Redesigning a Nanobody Against the Sulfur Carrier Protein ThiS, One Candidate at a Time

The target is the sulfur carrier protein ThiS from Alphaproteobacteria.

Target sequence: MTQNKIQVFINGKKKTFDKQNNLQTLLKDLKISNNGIAIEINCSVIPKSQYKNTFLQNNDKIEIVQFIGGG

Starting nanobody, numbered straight along the chain: QVQLQESGGGLVQAGGSLRLSCAASGRTERIHAMGWYRQAPGKERELVATIIRGGGTIYADSVRGRFTIARDNAKNTVYLQMNSLNPEDTAVYYCNAYTFESSRSGFDQYWGQGTQVTVSS

Modelled complex:
Amino acid sequence: MTQNKIQVFINGKKKTFDKQNNLQTLLKDLKISNNGIAIEINCSVIPKSQYKNTFLQNNDKIEIVQFIGGG
Amino acid sequence: QVQLQESGGGLVQAGGSLRLSCAASGRTERIHAMGWYRQAPGKERELVATIIRGGGTIYADSVRGRFTIARDNAKNTVYLQMNSLNPEDTAVYYCNAYTFESSRSGFDQYWGQGTQVTVSS
């Protein structure tokens, strides 16, 4: 059903996402590993320990930064 | 393209402070994060601090509580306030900008020339 579909902004680019899925699922969809990244949602940095407990809302603004050298 | 210009490095005694500046020019509207890396002789370049477009900050554990990153959006400039410096902070500090290139569907990184920070005992 499409009723669970929301629009989010990832580094300024709109993406359709199923609101029942968590932030970890978003990273898998984008093929981004948890290593060497930071994620900000609506001006707040999300700890890696919270990725599986973090869910998105329509029009969330997500910034993903990948660091050189891992981390 | 984004160009980065660092300043503020130098020689300081242990326990002292320095403030680094990095001014960005060019296509600065594309910047998603700015920050600082450092590289000591014989070591790999490591993240020191970053500030993300929405204002969130990330610090390396080794500098947390001693260094503060801040941004002046009007000047497209980030600052690194370094307090309680010790000799292990000696390194070349590089400004970094993380940008999104929509035409390439990817991210690019831009680097400054580096500024030397030397902490004497």

Every structure and every verdict below comes from computation; no binding has been measured.

1. The first candidate changes threonine 57 to isoleucine, in CDR2. It is predicted to be tolerated, ranking about level with the starting design, which stays the current lead. Thr57 sits at the rim of the interface, with only a marginal contact to the target's Val45, and Ile57 has the same slight contact. The side chain becomes greasier, but it probably has too little of the target within reach for that to matter.

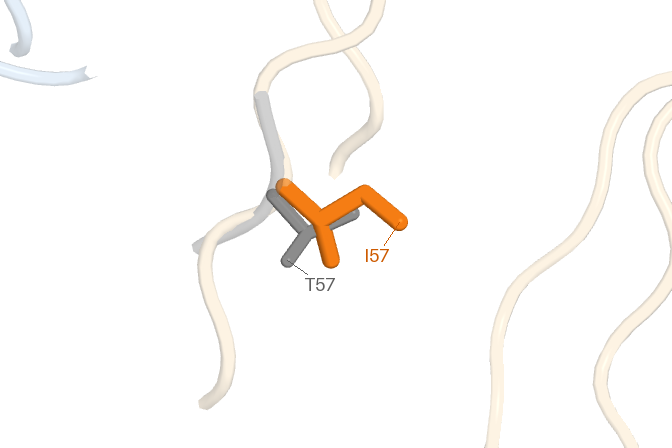
Close-up of threonine 57 to isoleucine, with the old side chain in gray and the new one in orange; no target residue (these are blue in the close-ups) is near enough to be drawn. The close-ups each come from a single predicted structure, whose polar contacts are dashed; the discussion ignores those that don't recur across predictions.

2. Next comes isoleucine 52 to histidine, also in CDR2. This replacement is strongly damaging by prediction, and the lead stays as it was. In the lead, Ile52 lies against the target's Glu40, Glu63 and Val65. The model of the histidine version is too uncertain for its contacts to be read. A likely reason for the drop is that histidine is more polar than isoleucine and gives up greasy surface beside Val65.

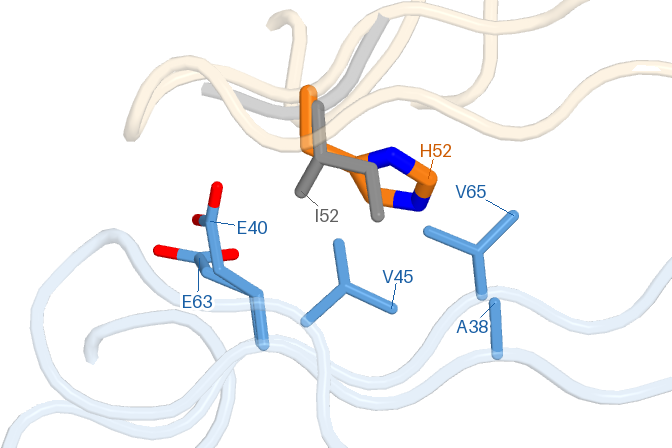
Close-up of isoleucine 52 to histidine, laid onto the earlier design's pose, with the target's Ala38, Glu40, Val45, Glu63 and Val65.

3. This candidate pairs glycine 56 to glutamate in CDR2 with phenylalanine 107 to leucine in CDR3. Together they are far inferior by the score, and neither is kept. Gly56 offers a backbone hydrogen bond to the target's Glu40, while Phe107 rests on the target's Asn11. No reliable placement is predicted for the pair. A negative side chain close to Glu40 could be repelled, but the two replacements were not tested apart, so the blame cannot be assigned.

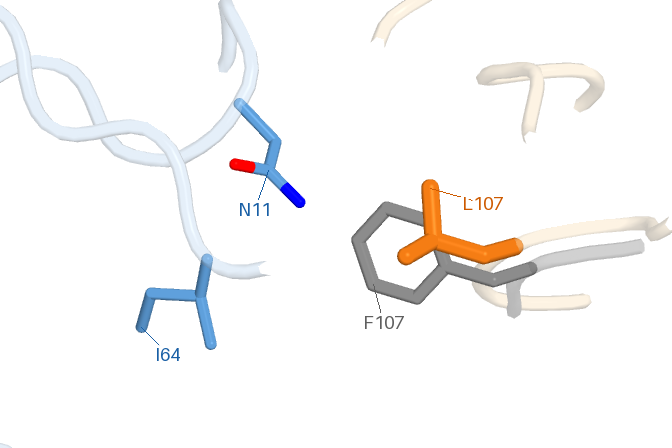
Close-up of phenylalanine 107 to leucine, laid onto the earlier design's pose, with the target's Asn11 and Ile64.

4. Tyrosine 98 to tryptophan, in CDR3, ranks worse than the current lead and is dropped. Tyr98 lies over the target's Val65 and Gln66. Tryptophan is also aromatic but bulkier, and its modelled position is not trustworthy enough to compare contacts. The extra size may be hard to accommodate here, though the contacts cannot confirm it.

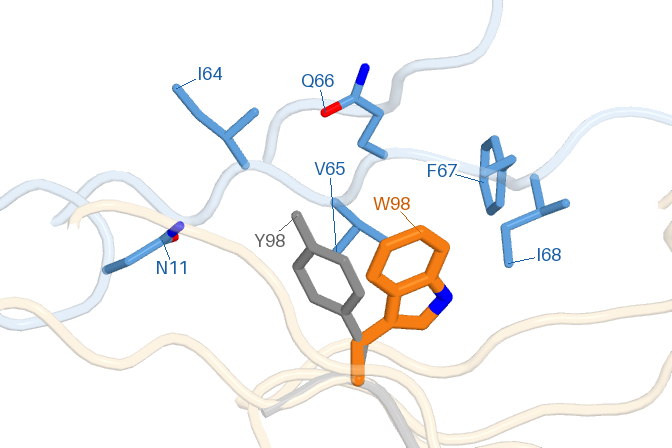
Close-up of tyrosine 98 to tryptophan, with the target's Asn11, Ile64, Val65, Gln66, Phe67 and Ile68.

5. Histidine 32 to arginine, in CDR1, is superior by the score and becomes the current lead. His32 touches the target's Asn11 and hydrogen-bonds to its Glu63. Arg32 keeps the Asn11 contact and forms a salt bridge with Glu63. Elsewhere, the binder's Phe107 gains contact with the target's Ile64, while Trp111 loses Ile68. Arginine's broad, positively charged end group, able to form several hydrogen bonds, plausibly suits the acidic Glu63.

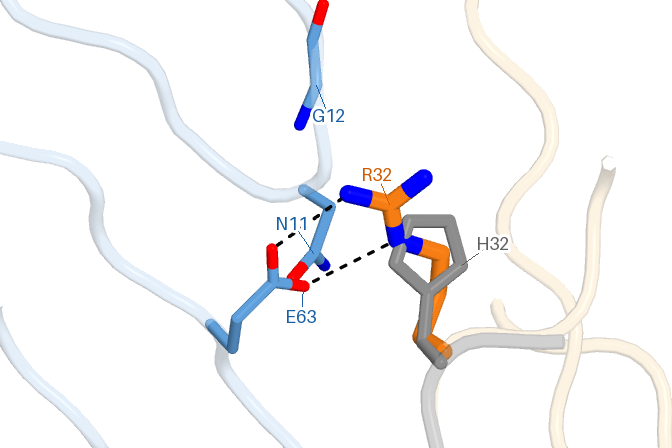
Close-up of histidine 32 to arginine, with the target's Asn11, Gly12 and Glu63.

6. Phenylalanine 100 to leucine, in CDR3, lowers the predicted affinity, so the arginine 32 design remains the lead. Phe100 lies against the target's Asn11, and Leu100 keeps only a trace of that contact. Leucine is still hydrophobic, but it is smaller and lacks the flat aromatic ring, which probably accounts for the lost surface.

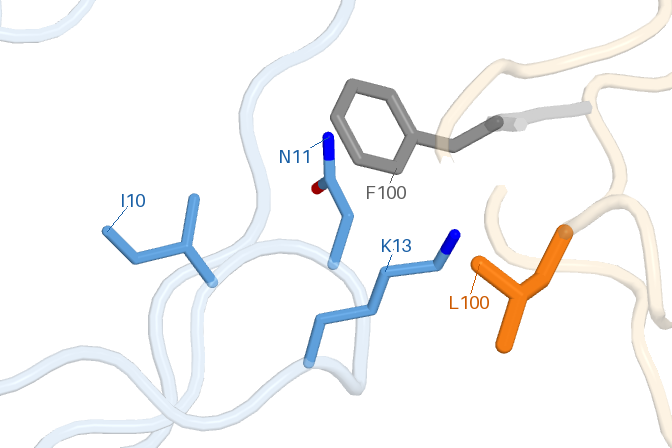
Close-up of phenylalanine 100 to leucine, with the target's Ile10, Asn11 and Lys13.

7. Isoleucine 52 to phenylalanine returns to the middle of CDR2. Predicted affinity increases, and Phe52 joins Arg32 in the new lead. Where Ile52 met the target's Glu40, Glu63 and Val65, Phe52 also reaches Ala38, Ile39 and Val45. Two contacts disappear elsewhere: the binder's Ala33 no longer rests on Val65, and the Tyr98 side chain loses its hydrogen bond to the backbone of Gln66. The larger hydrophobic ring likely more than repays this by covering more of the target.

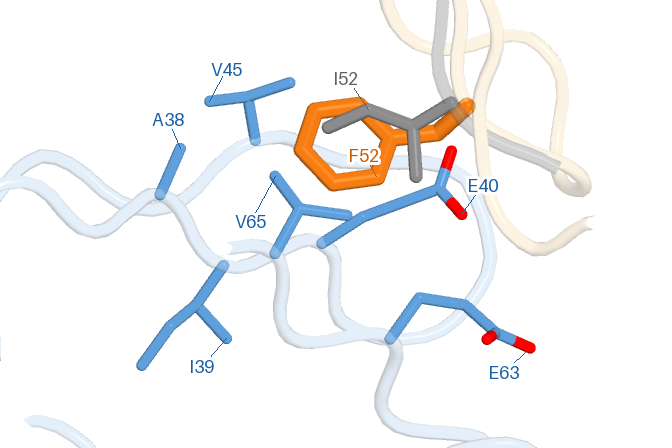
Close-up of isoleucine 52 to phenylalanine, with the target's Ala38, Ile39, Glu40, Val45, Glu63 and Val65.

8. Alanine 33 to methionine, in CDR1, is predicted to be severely damaging, and the lead is unchanged. On its own terms the new side chain does more: Ala33 hardly meets the target's Val65, while Met33 settles against it. The cost shows up among its neighbors. Tyr37 loses its hydrogen bond to the backbone of the target's Ile68, and Thr50 and Ile58 both lose contact with Phe67. The longer methionine may be crowding the interface.

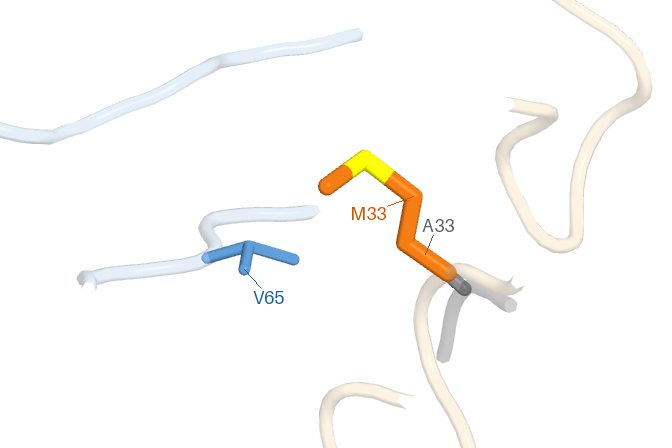
Close-up of alanine 33 to methionine, with the target's Val65.

9. Arginine 32 to serine tests the position changed in candidate 5. It scores about the same as the lead, so Arg32 stays. Ser32 hydrogen-bonds to the target's Glu63 and touches it, but gives up the salt bridge and the contact with Asn11. The binder's Arg53 now forms a salt bridge with Glu63, while the backbone of Ser102 loses a hydrogen bond to the target's Lys13. Arg53 may be making up for the missing charge.

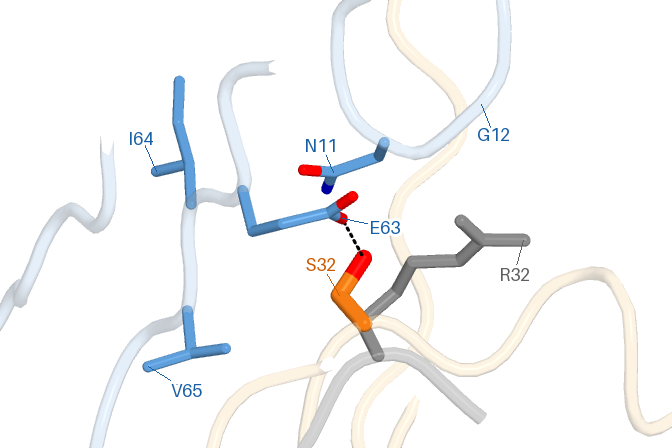
Close-up of arginine 32 to serine, with the target's Asn11, Gly12, Glu63, Ile64 and Val65.

10. Phenylalanine 52 to tyrosine adds a single hydroxyl group to the CDR2 ring. The result is far inferior by the score, and Phe52 is retained. In the lead, that ring lies among the target's Ala38, Ile39, Glu40, Val45, Glu63 and Val65. The tyrosine version has no dependable modelled position. One plausible reading is that a polar group is poorly suited to this largely hydrophobic spot.

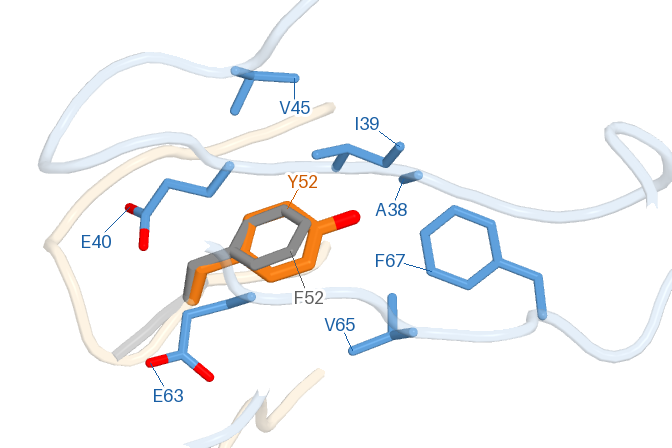
Close-up of phenylalanine 52 to tyrosine, laid onto the earlier design's pose, with the target's Ala38, Ile39, Glu40, Val45, Glu63, Val65 and Phe67.

11. Arginine 53 to tyrosine, next door in CDR2, ranks worse, and the lead stands. Both side chains lie against the target's Glu63, so the contact survives in outline. What goes is the positive charge beside an acidic residue, a likely reason for the decline. The backbone hydrogen bond from the binder's Ser102 to the target's Lys13 is lost as well.

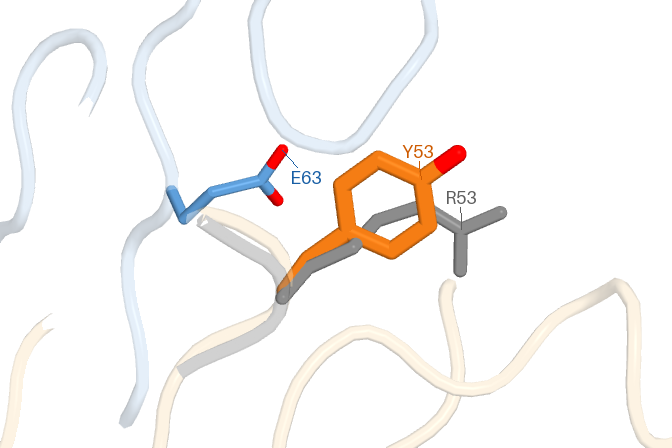
Close-up of arginine 53 to tyrosine, with the target's Glu63.

12. Arginine 32 to lysine keeps the positive charge in CDR1, yet it is predicted to be heavily damaging and is not adopted. Arg32 touches the target's Asn11 and forms a salt bridge with Glu63; for Lys32 the model gives no placement worth relying on. Charge alone evidently does not secure a good score here. Lysine lacks arginine's broad end group, which may matter, but no contacts are available to settle the question.

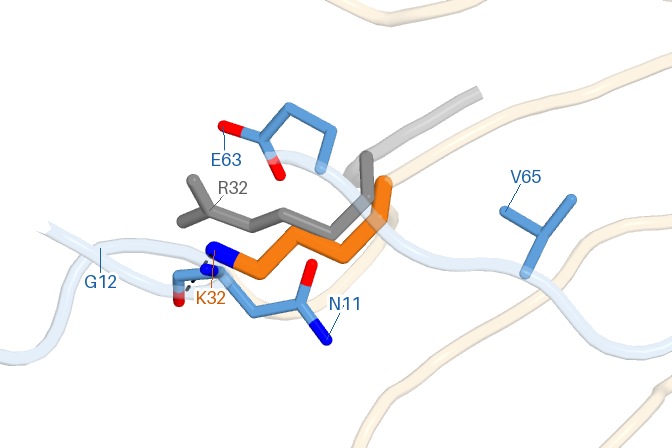
Close-up of arginine 32 to lysine, with the target's Asn11, Gly12, Glu63 and Val65.

13. Tyrosine 98 to arginine, in CDR3, is predicted to be tolerated, with no real change in rank, so Tyr98 stays in the lead. Tyr98 touches the target's Val65, Gln66 and Phe67. Arg98 keeps Val65 and Phe67, and its side chain hydrogen-bonds to the backbone of Gln66. Against that, Tyr37 loses its hydrogen bond to the backbone of Ile68, Phe52 its contact with Glu63, and Ile58 its contact with Phe67. The gain and the losses may roughly cancel.

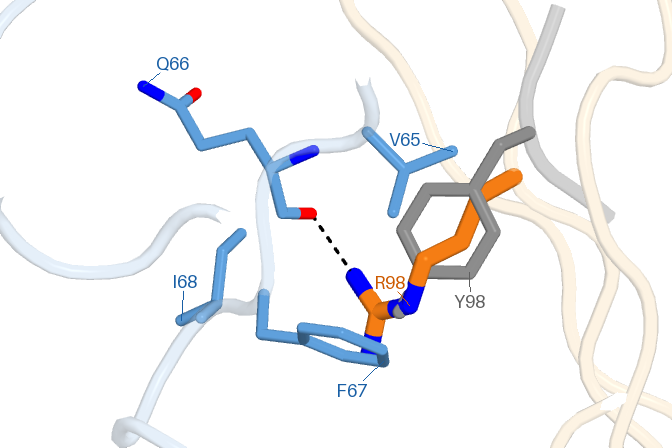
Close-up of tyrosine 98 to arginine, with the target's Val65, Gln66, Phe67 and Ile68.

14. Two CDR2 replacements arrive together: phenylalanine 52 to methionine and glycine 55 to lysine. Predicted affinity decreases sharply, and both are discarded. Met52 keeps most of Phe52's contacts but loses the target's Val45, while residue 55 still makes its backbone hydrogen bond to Glu40. Ile58, Phe100 and Phe107 gain contacts with Ala38, Lys13 and Asn11 respectively; Ser102 loses its backbone hydrogen bond to Lys13, and Phe107 its contact with Gln66. These modest shifts do not explain so large a fall, nor say which replacement causes it.

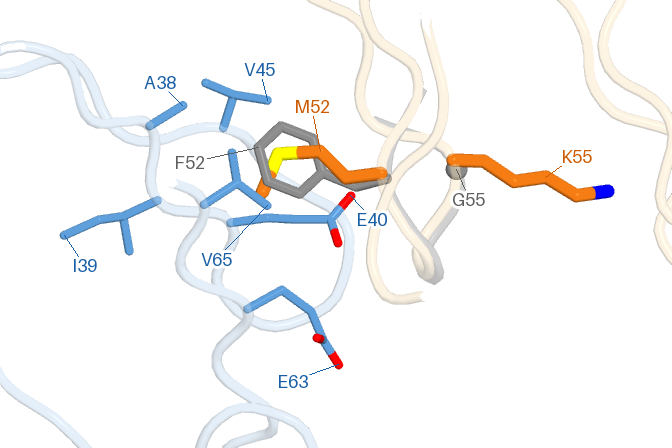
Close-up of phenylalanine 52 to methionine and glycine 55 to lysine, with the target's Ala38, Ile39, Glu40, Val45, Glu63 and Val65.

15. Glycine 55 to arginine stands alone in CDR2. It scores on a par with the lead, which is kept. The backbone hydrogen bond from residue 55 to the target's Glu40 is still there, a likely reason the bulky side chain is accepted. Even so, Tyr37 loses its hydrogen bond to the backbone of Ile68, and Leu47 and Thr50 lose contact with Phe67, changes that the score does not reflect.

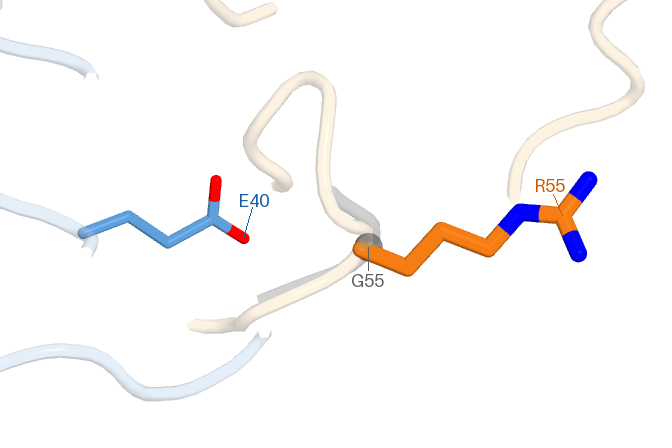
Close-up of glycine 55 to arginine, with the target's Glu40.

16. This candidate combines phenylalanine 100 to tyrosine and glutamine 109 to tyrosine, both in CDR3. The pair is predicted to be advantageous, and both replacements enter the current lead. Tyr100 keeps Phe100's contact with the target's Asn11 and adds Ile32. Tyr109 preserves the side-chain hydrogen bond to the backbone of Gln66 and the contact with Ile68, and now also rests on Gln66 itself. Added aromatic surface that can still hydrogen-bond is a reasonable explanation, but the two contributions cannot be separated.

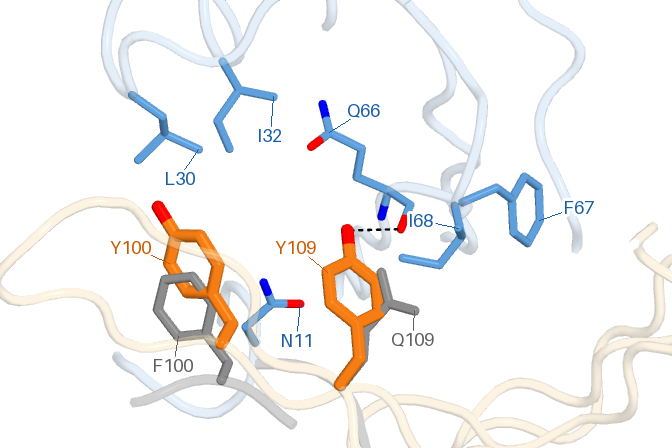
Close-up of glutamine 109 to tyrosine and phenylalanine 100 to tyrosine, with the target's Asn11, Leu30, Ile32, Gln66, Phe67 and Ile68.

17. Tyrosine 98 to serine and tyrosine 109 to glutamate are tried together in CDR3. They rank far worse, and the lead holds. Ser98 has no steady contact with the target, where Tyr98 met Val65 and Phe67. Glu109 only grazes Gln66, losing the hydrogen bond to its backbone and the contact with Ile68. Arg32 and Ile58 pick up some new contacts, but Tyr37 and Thr50 lose theirs with Ile68 and Phe67. The loss of two aromatic side chains probably hurts, though their shares are unknown.

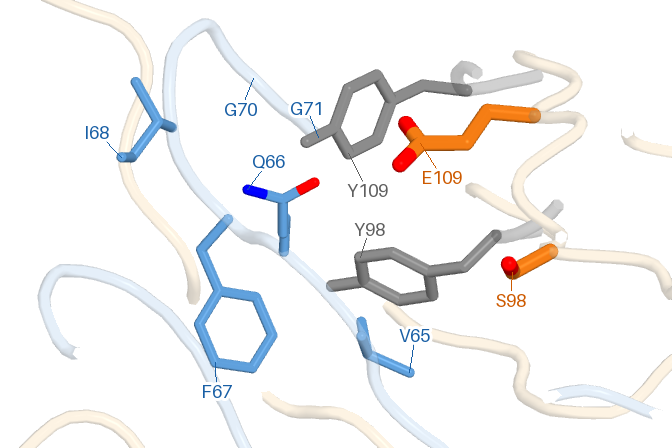
Close-up of tyrosine 109 to glutamate and tyrosine 98 to serine, with the target's Val65, Gln66, Phe67, Ile68, Gly70 and Gly71.

The best design overall is therefore the lead from candidate 16, which carries Arg32, Phe52, Tyr100 and Tyr109. By the score it is far superior to the starting nanobody, and its modelled interface is confident.

Final design: QVQLQESGGGLVQAGGSLRLSCAASGRTERIRAMGWYRQAPGKERELVATIFRGGGTIYADSVRGRFTIARDNAKNTVYLQMNSLNPEDTAVYYCNAYTYESSRSGFDYYWGQGTQVTVSS

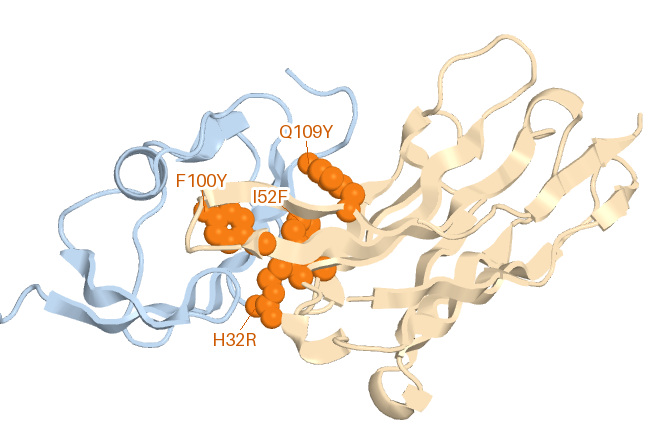
The whole final complex, with the target in pale blue, the binder in pale orange and the side chains that differ from the start shown as orange spheres.

For this face of ThiS, the predictions favor a large, purely hydrophobic ring at binder position 52, set among the target's Ala38, Ile39, Val45 and Val65. Phenylalanine outranks isoleucine there, while histidine and tyrosine fall far behind; methionine was tried only alongside another change. Near the target's Glu63, arginine does well at positions 32 and 53. Serine can stand in at 32, but lysine cannot, so positive charge is not a sufficient rule. Position 33 is best left small.

In CDR3, the predictions favor an aromatic residue over leucine at position 100, near the target's Asn11. Tyrosine at 100 and 109 helps as a pair, with neither proven alone. Position 98 accepts tyrosine or arginine but not tryptophan. Serine there and glutamate at 109 did badly together, so each is a risk rather than a proven fault.

Glycines 54 to 56 supply backbone hydrogen bonds to the target's Glu40. Position 55 tolerates arginine, while glutamate at 56 is suspect but was never tested alone. Position 57 has little influence, at least when threonine becomes isoleucine.